User: The target is a DUF982 domain-containing protein from Rhizobium grahamii: MPSPSDRRCLRPLMPDEVSIAASLLKEYCEALRCDRNGEEAEAVARDIICWLQTGVPIRERLQEIIRARD

The starting nanobody, numbered sequentially along its chain, is: QVQLQESGGGLVQAGDSLRLSCAASGRTSSLKTMGWFRQAPGKEREFVAASSWRTYYADSVKGRFTISRNNAKNTVYLQMNSLKPEDTAVYYCVALHLPVTEDDLGEAHFPYWGQGTQVTVSS

Co-folded model of the target and the binder:
């Protein structure tokens, strides 16, 4: 049986979380040259939302990820 | 919207080798990171290995376990050599559409989890 309870990011987003996720997605896509309107960006956006909801310090983590590309 | 299916678990003797596989389906074209966690009885889940832009291993498995990946099949593997009884655990496949650094290896970072496969190592 599939286990929806294993999805770690089930709660509804708060309005400020939506705004933060959109801003972070824009930064990520600009840095990594990802089409913001494409399938990859949609998948990344969902994962950013998960990090916001699980308490990962997403701004710091994204900055480090972008730096680590080099 | 990623489903992960582990396989390859079983009962082996200390010193044996075992290879786990995990096939991803669904939105897989942009999975940047796949990896493995494990949970021993009565313990918390712990990181084992991840394949991202770089490869990461927990200290307890370095030199014995090797993670590898076939992107064409959206499959990640964990080759486990020199198994010890303390490696006994349920092994969970994990995935993420973001790349990670060594500071992104906590369970809170991974939205997608498989159901787990049991590995039992007897002495």
């Amino acid at each position: 049986m599939p286990s929806p309870s294993d999805r770690r990011c089930l709660r509804p987003l708060m309005p400020d979380e939506v705004s933060i996720a959109a801003s972070l997605l824009k930064e990520y896509c600009e840095a990594l040259r990802c089409d913001r309107n494409g399938e990859e960006a949609e998948a990344v956006a969902r994962d950013i939302i998960c990090w916001l909801q699980t308490g990962v310090p997403i701004r710091e983590r994204l900055q480090e990820i972008i730096r680590a590309r080099d | 919207q990623v489903q992960l299916q582990e396989s390859g678990g079983g009962l082996v003797q200390a010193g044996d080798s075992l290879r786990l596989s995990c096939a991803a389906s669904g939105r897989t074209s942009s999975l940047k990171t796949m990896g493995w966690f494990r949970q021993a009885p009565g313990k918390e889940r712990e990181f084992v290995a991840a394949s991202s832009w770089r490869t990461y291993y927990a200290d307890s498995v370095k030199g014995r376990f090797t993670i590898s990946r076939n992107n064409a099949k959206n499959t990640v593997y964990l080759q486990m050599n020199s198994l010890k009884p303390e490696d006994t655990a349920v092994y969970y496949c994990v995935a993420l559409h973001l790349p990670v650094t060594e500071d992104d290896l906590g369970e809170a970072h991974f939205p997608y989890w498989g159901q787990g496969t049991q590995v039992t190592v007897s002495s």

All structures and binding outcomes here are predictions, so experiments might disagree.

How do the binder mutations Asp104→Ile and Ala108→Lys alter the interaction?

Model: The predicted interaction is enhanced, and this variant becomes the reference for further mutations. In CDR3, Asp104 touches target Trp51 and forms a salt bridge with target Arg61. Ile104 trades that bridge for packing against the target's Trp51, Arg61 and Ile65. Lys108 keeps a backbone hydrogen bond to target Thr54 and also reaches target Val56. Broader nonpolar contact may explain the gain, but neither mutation can be credited alone.

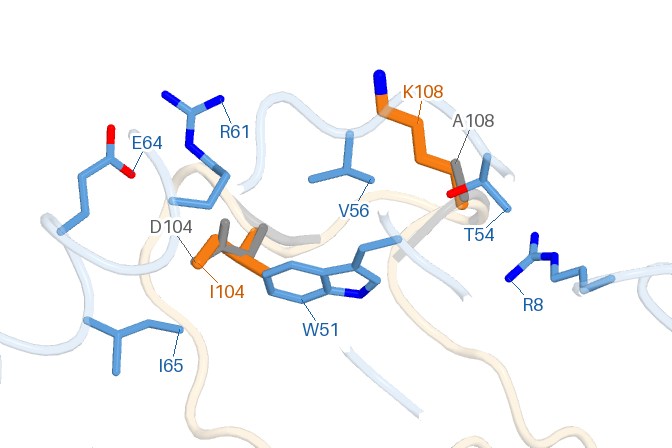
Asp104→Ile and Ala108→Lys, with old side chains gray, new ones orange, and target residues, including Trp51, Val56 and Arg61, blue. Each close-up shows one of several predicted models, with close polar atoms joined by dashes; the text counts only contacts that most of the models share.

User: Does binding survive Leu96→Phe intact?

Model: No, it is predicted to weaken sharply. Both CDR3 side chains touch target Asp47 and Trp51, but binder His97 now loses target Val44, and binder Leu98 loses target Leu62. The larger ring may displace its neighbours.

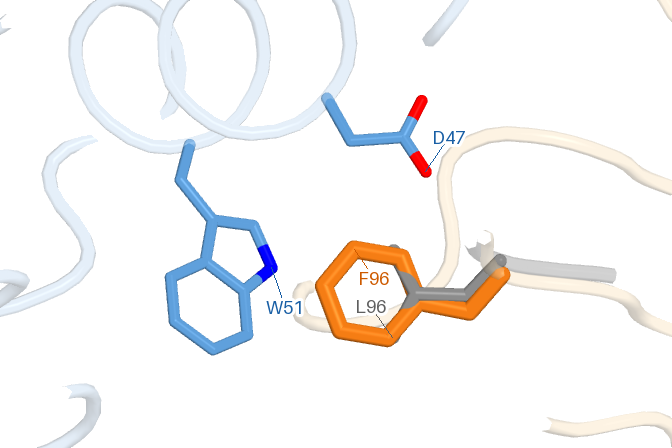
Leu96→Phe beside target Asp47 and Trp51.

User: Should Leu98→Phe go into the affinity-maturation round?

Model: No, it seems to undermine modelled binding severely. Leu98, in CDR3, sits among the target's hydrophobic Tyr28, Val44, Trp51, Leu62 and Ile65. Phenylalanine keeps these and adds target Asp47 and Ile48, so the contacts alone don't explain the loss.

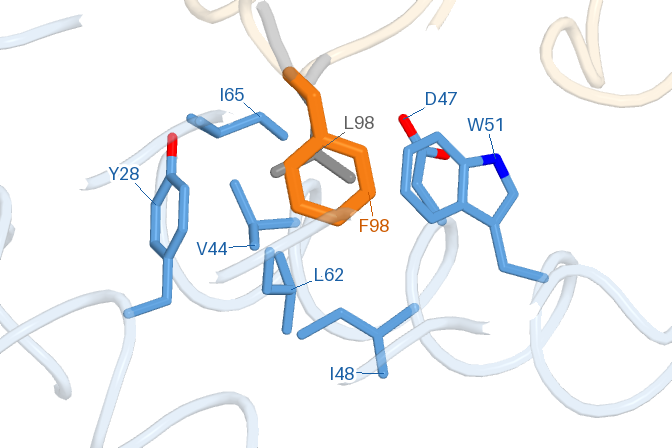
Leu98→Phe among target Tyr28, Val44, Ile48 and Trp51.

User: How does Pro111→Trp alter the interaction?

Model: The predicted interaction is greatly diminished. Pro111, in CDR3, rests against target Cys50, whereas the variant has no reliable bound arrangement. A bulky indole may not fit where the compact proline ring does.

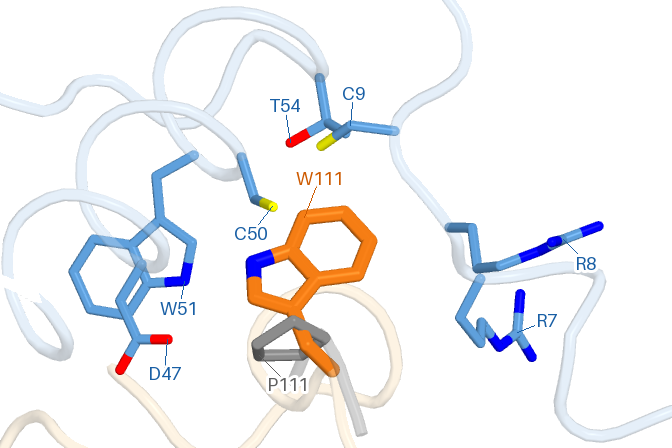
Pro111→Trp near target Arg8, Asp47 and Cys50.

User: Does binding survive Ser29→Tyr with His97→Ile?

Model: No, computed binding falls steeply. Ser29, in CDR1, only grazes target Glu39, but His97, in CDR3, contacts target Ala43 and Val44 and hydrogen-bonds to target Asp47. The variant cannot be placed with confidence. Isoleucine's side chain cannot hydrogen-bond, a plausible cause, though the tyrosine may contribute.

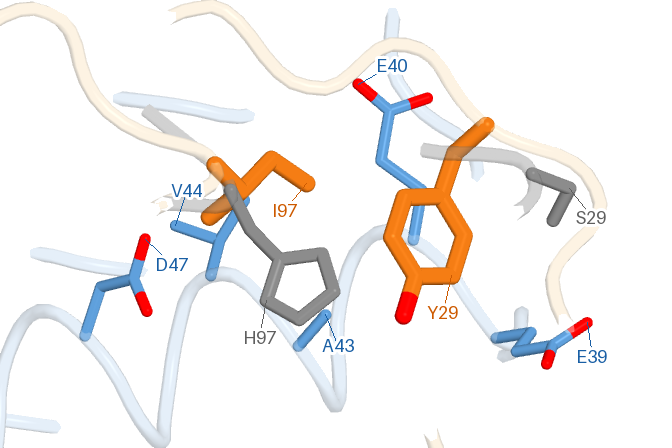
Ser29→Tyr and His97→Ile with target Glu39, Ala43 and Asp47.

User: Should Arg27→Asn and Leu96→Lys go into affinity maturation?

Model: No, they are expected to undermine binding badly. In the reference, CDR1's Arg27 pairs with target Glu42, though near the like-charged target Arg46, and Leu96 lies against target Asp47 and Trp51. No dependable complex emerges for the variant. Losing the salt bridge or burying a lysine could each be costly.

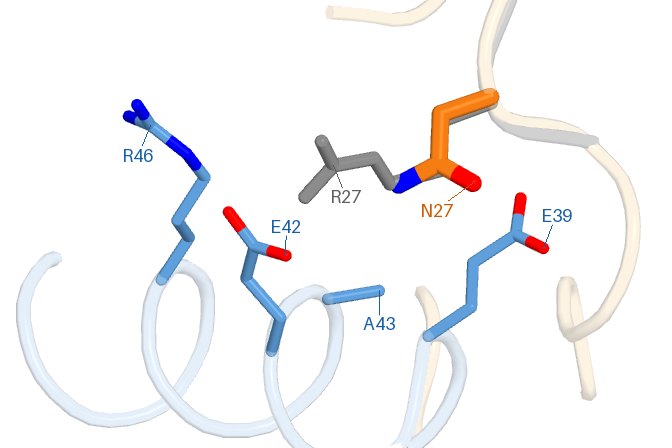
Arg27→Asn, overlaid on the earlier design's pose, near target Glu42 and Arg46.

User: What does Ser30→Asn do to the interaction?

Model: It enhances the predicted interaction, making this the new reference. Both serine and asparagine touch target Glu40 from CDR1, while binder His97 loses contact with target Val44. A polar amide is reasonable beside glutamate, but the contacts offer no clear reason for the gain.

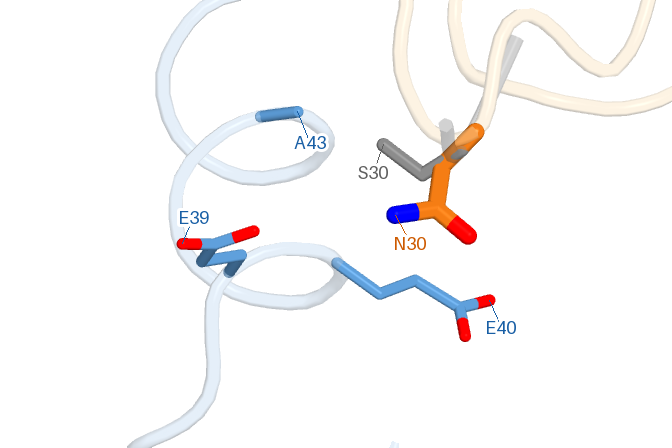
Ser30→Asn beside target Glu39, Glu40 and Ala43.

User: Does binding stay intact with Lys32→Arg and Ile104→Arg?

Model: No, predicted binding is much weaker. Arg32 preserves CDR1's salt bridge to target Glu40, but Arg104 finds no stable partner, giving up isoleucine's packing on target Trp51, Arg61 and Ile65. Binder Leu98 also loses target Leu62 and Ile65. Repulsion from target Arg61 may be responsible, although this step doesn't separate the mutations.

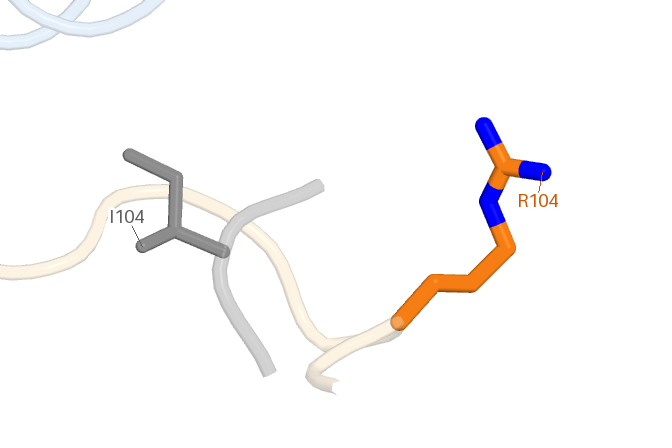
Ile104→Arg, with the old binder overlaid on the new pose and no target residue close enough to draw.

User: Do Arg27→Phe and Lys32→His belong in the maturation round?

Model: No, they seem to damage computed binding heavily. In the reference, Arg27 sits near target Arg46, and Lys32 pairs with target Glu40. The variant's placement is uncertain. Histidine, usually neutral, would replace that charge pair poorly, but the phenylalanine could also matter.

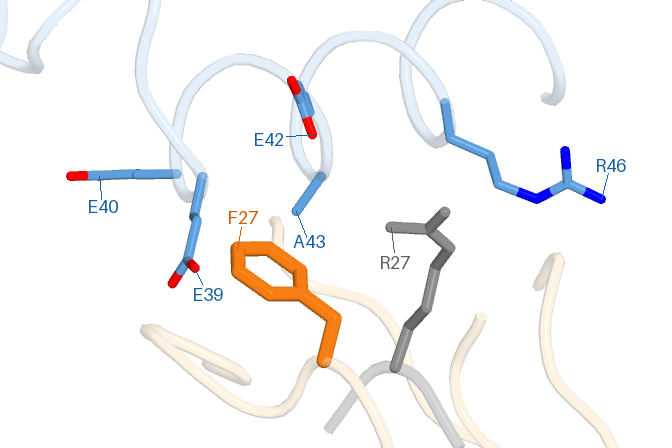
Arg27→Phe near target Glu39, Glu42 and Arg46.

User: How do Arg27→Leu and Leu96→Ile change the interaction?

Model: The modelled interaction is enhanced, and both mutations join the reference. Leu27 makes no lasting contact, but removes a positive charge near target Arg46. Ile96 keeps leucine's contacts with target Asp47 and Trp51. Elsewhere, binder Phe110 gains a backbone hydrogen bond to target Arg8, and binder Pro111 reaches target Asp47. Binder Asn30 and His109 stop packing against target Glu40 and Trp51, respectively, and binder Lys108 loses its bond to target Thr54. Reduced repulsion or a resettled CDR3 could explain the gain.

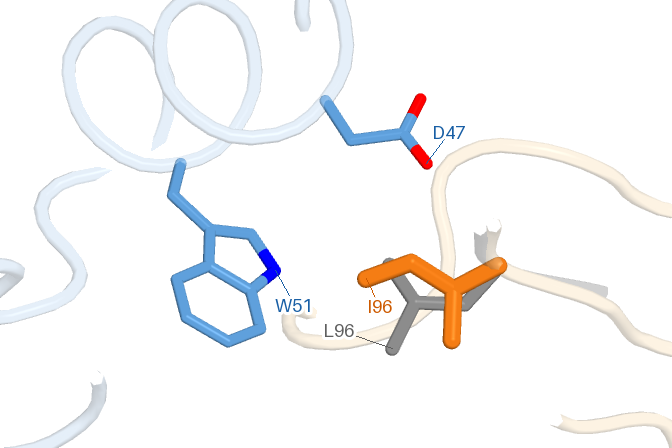
Leu96→Ile beside target Asp47 and Trp51.

User: Does binding survive Ile104→Asp and Lys108→Pro intact?

Model: No, it is predicted to drop substantially. Asp104 restores the salt bridge to target Arg61 but loses target Ile65. Pro108 regains the backbone bond to target Thr54 but loses target Val56. As in the first step, nonpolar packing appears more valuable here than these polar links.

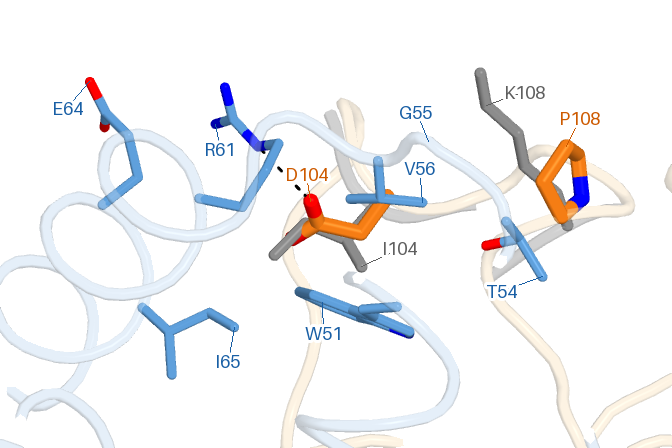
Ile104→Asp and Lys108→Pro with target Thr54, Val56, Arg61 and Ile65.

User: Should Leu98→Asn and Pro99→Leu go forward for maturation?

Model: No, they are expected to undermine binding severely. Leu98 contacts target Tyr28, Val44, Trp51 and Leu62, and its CDR3 neighbour Pro99 contacts target Tyr28 and Ile65. The variant has no trustworthy pose. An amide probably suits this hydrophobic patch poorly, and replacing proline may loosen the loop.

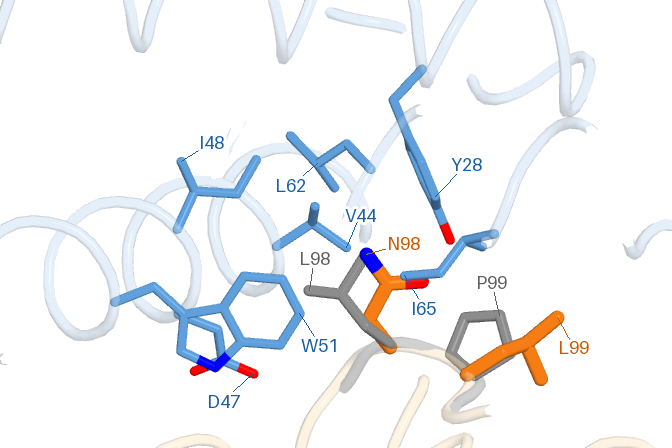
Leu98→Asn and Pro99→Leu, overlaid on the earlier design's pose, with target Tyr28, Trp51 and Ile65.

User: How does His97→Trp affect the interaction?

Model: The computed interaction is greatly diminished. Tryptophan keeps histidine's packing and backbone bond and adds target Val44, but loses the side-chain hydrogen bond to target Asp47. Binder Leu98, Phe110 and Pro111 also lose contacts. Histidine's size and polarity probably both matter, consistent with the earlier isoleucine variant.

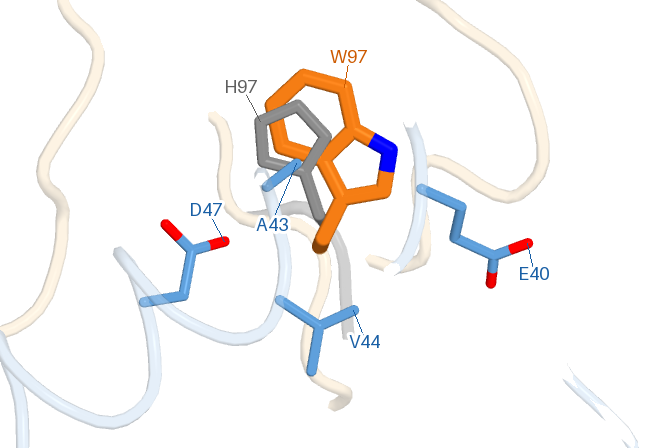
His97→Trp beside target Ala43, Val44 and Asp47.

User: Does binding come through Pro111→Leu intact?

Model: No, predicted binding weakens greatly. Leucine retains target Asp47 and Cys50 and adds target Trp51, so the contacts don't account for it. Since tryptophan also fares badly here, proline's small, rigid ring may help shape CDR3.

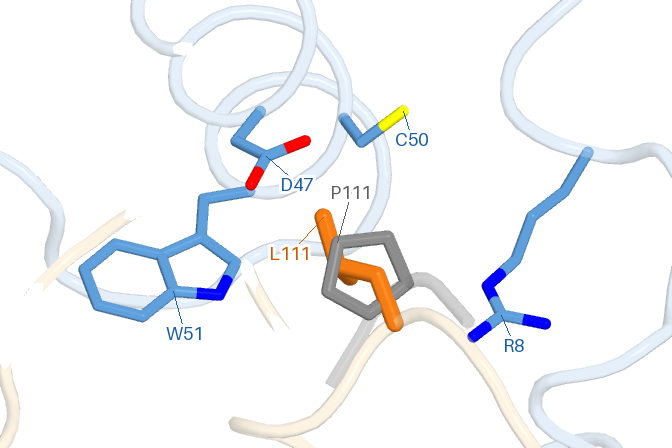
Pro111→Leu beside target Asp47, Cys50 and Trp51.

User: Should Trp53→Gln enter the maturation round?

Model: No, it seems to cut modelled binding sharply. Trp53, in CDR2, spans the target's Leu32, Ile65, Ala68 and Arg69, while glutamine only brushes the last two. The smaller, polar side chain probably leaves this largely hydrophobic surface uncovered.

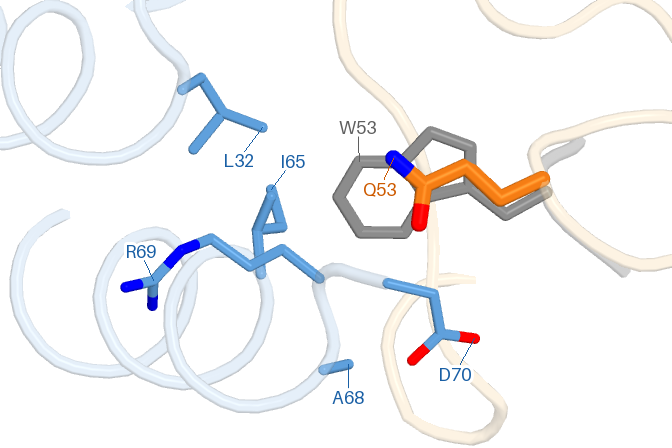
Trp53→Gln with target Leu32, Ile65, Ala68 and Arg69.

User: How do Thr28→Val and Trp53→Phe alter the interaction?

Model: The predicted interaction is diminished. In CDR1, Val28 loses threonine's faint contact with target Glu39, though binder Leu27 and Ser29 now engage that residue. Phe53 holds target Ala68 and Arg69 but misses target Leu32 and Ile65, suggesting that a single ring is too short.

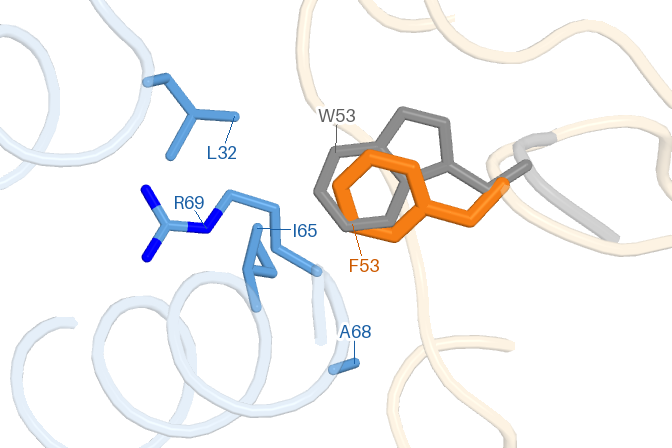
Trp53→Phe with target Leu32, Ile65, Ala68 and Arg69.

User: Does binding survive Trp53→Tyr with His109→Ala?

Model: No, computed binding is far weaker. Tyr53 likewise misses target Leu32 and Ile65. In CDR3, Ala109 keeps histidine's backbone bond to target Trp51 but loses target Val56, as does binder Lys108. Either mutation could contribute.

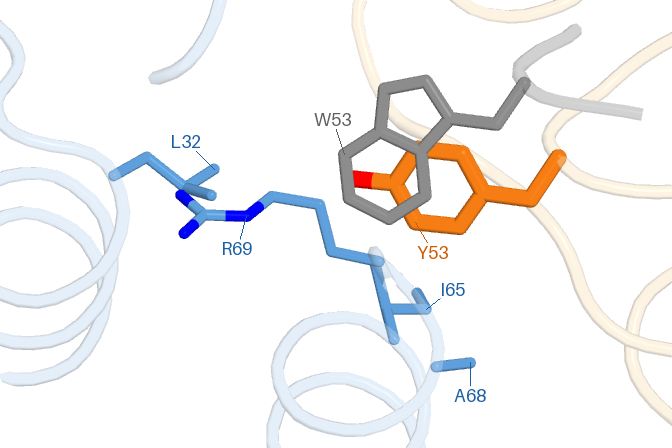
Trp53→Tyr with target Leu32, Ile65, Ala68 and Arg69.

User: Which design is best overall?

Model: The reference carrying Arg27→Leu, Ser30→Asn, Leu96→Ile, Asp104→Ile and Ala108→Lys is predicted to bind far better than the start, with a confidently modelled interface.

Its sequence is: QVQLQESGGGLVQAGDSLRLSCAASGLTSNLKTMGWFRQAPGKEREFVAASSWRTYYADSVKGRFTISRNNAKNTVYLQMNSLKPEDTAVYYCVAIHLPVTEDILGEKHFPYWGQGTQVTVSS

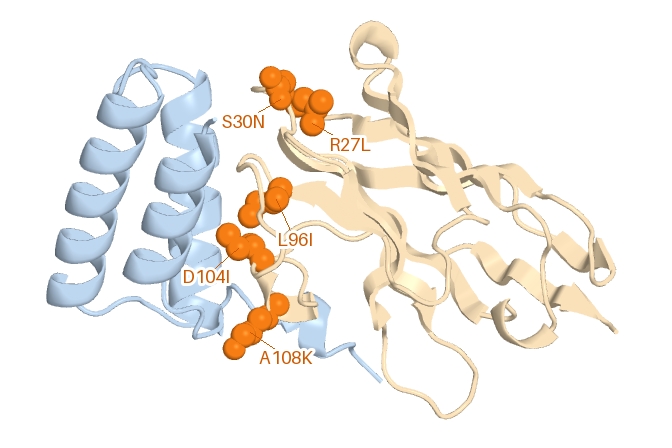
The final complex, with the target pale blue, the binder pale orange and mutated side chains as orange spheres.

User: What does this target want from a binder?

Model: The predictions favor a CDR3 that covers the surface around target Trp51 and Ile65 with medium-sized aliphatic side chains: binder Ile96, Leu98 and Ile104, supported by Pro99 and Pro111. Binder Lys108 and His109 cover target Val56, and binder position 53 does best with tryptophan, which reaches target Leu32 and Ile65.

The favored polar links join binder His97 to target Asp47 and binder Lys32 to target Glu40. In CDR1, asparagine is preferred to serine at 30, and leucine is accepted at 27. Preferences drawn from paired mutations are less certain.

The predictions argue against larger rings at binder positions 96 to 98, a smaller residue at 53, replacing Pro111, and probably a charge at 104. Extra contacts alone do not ensure better predicted binding.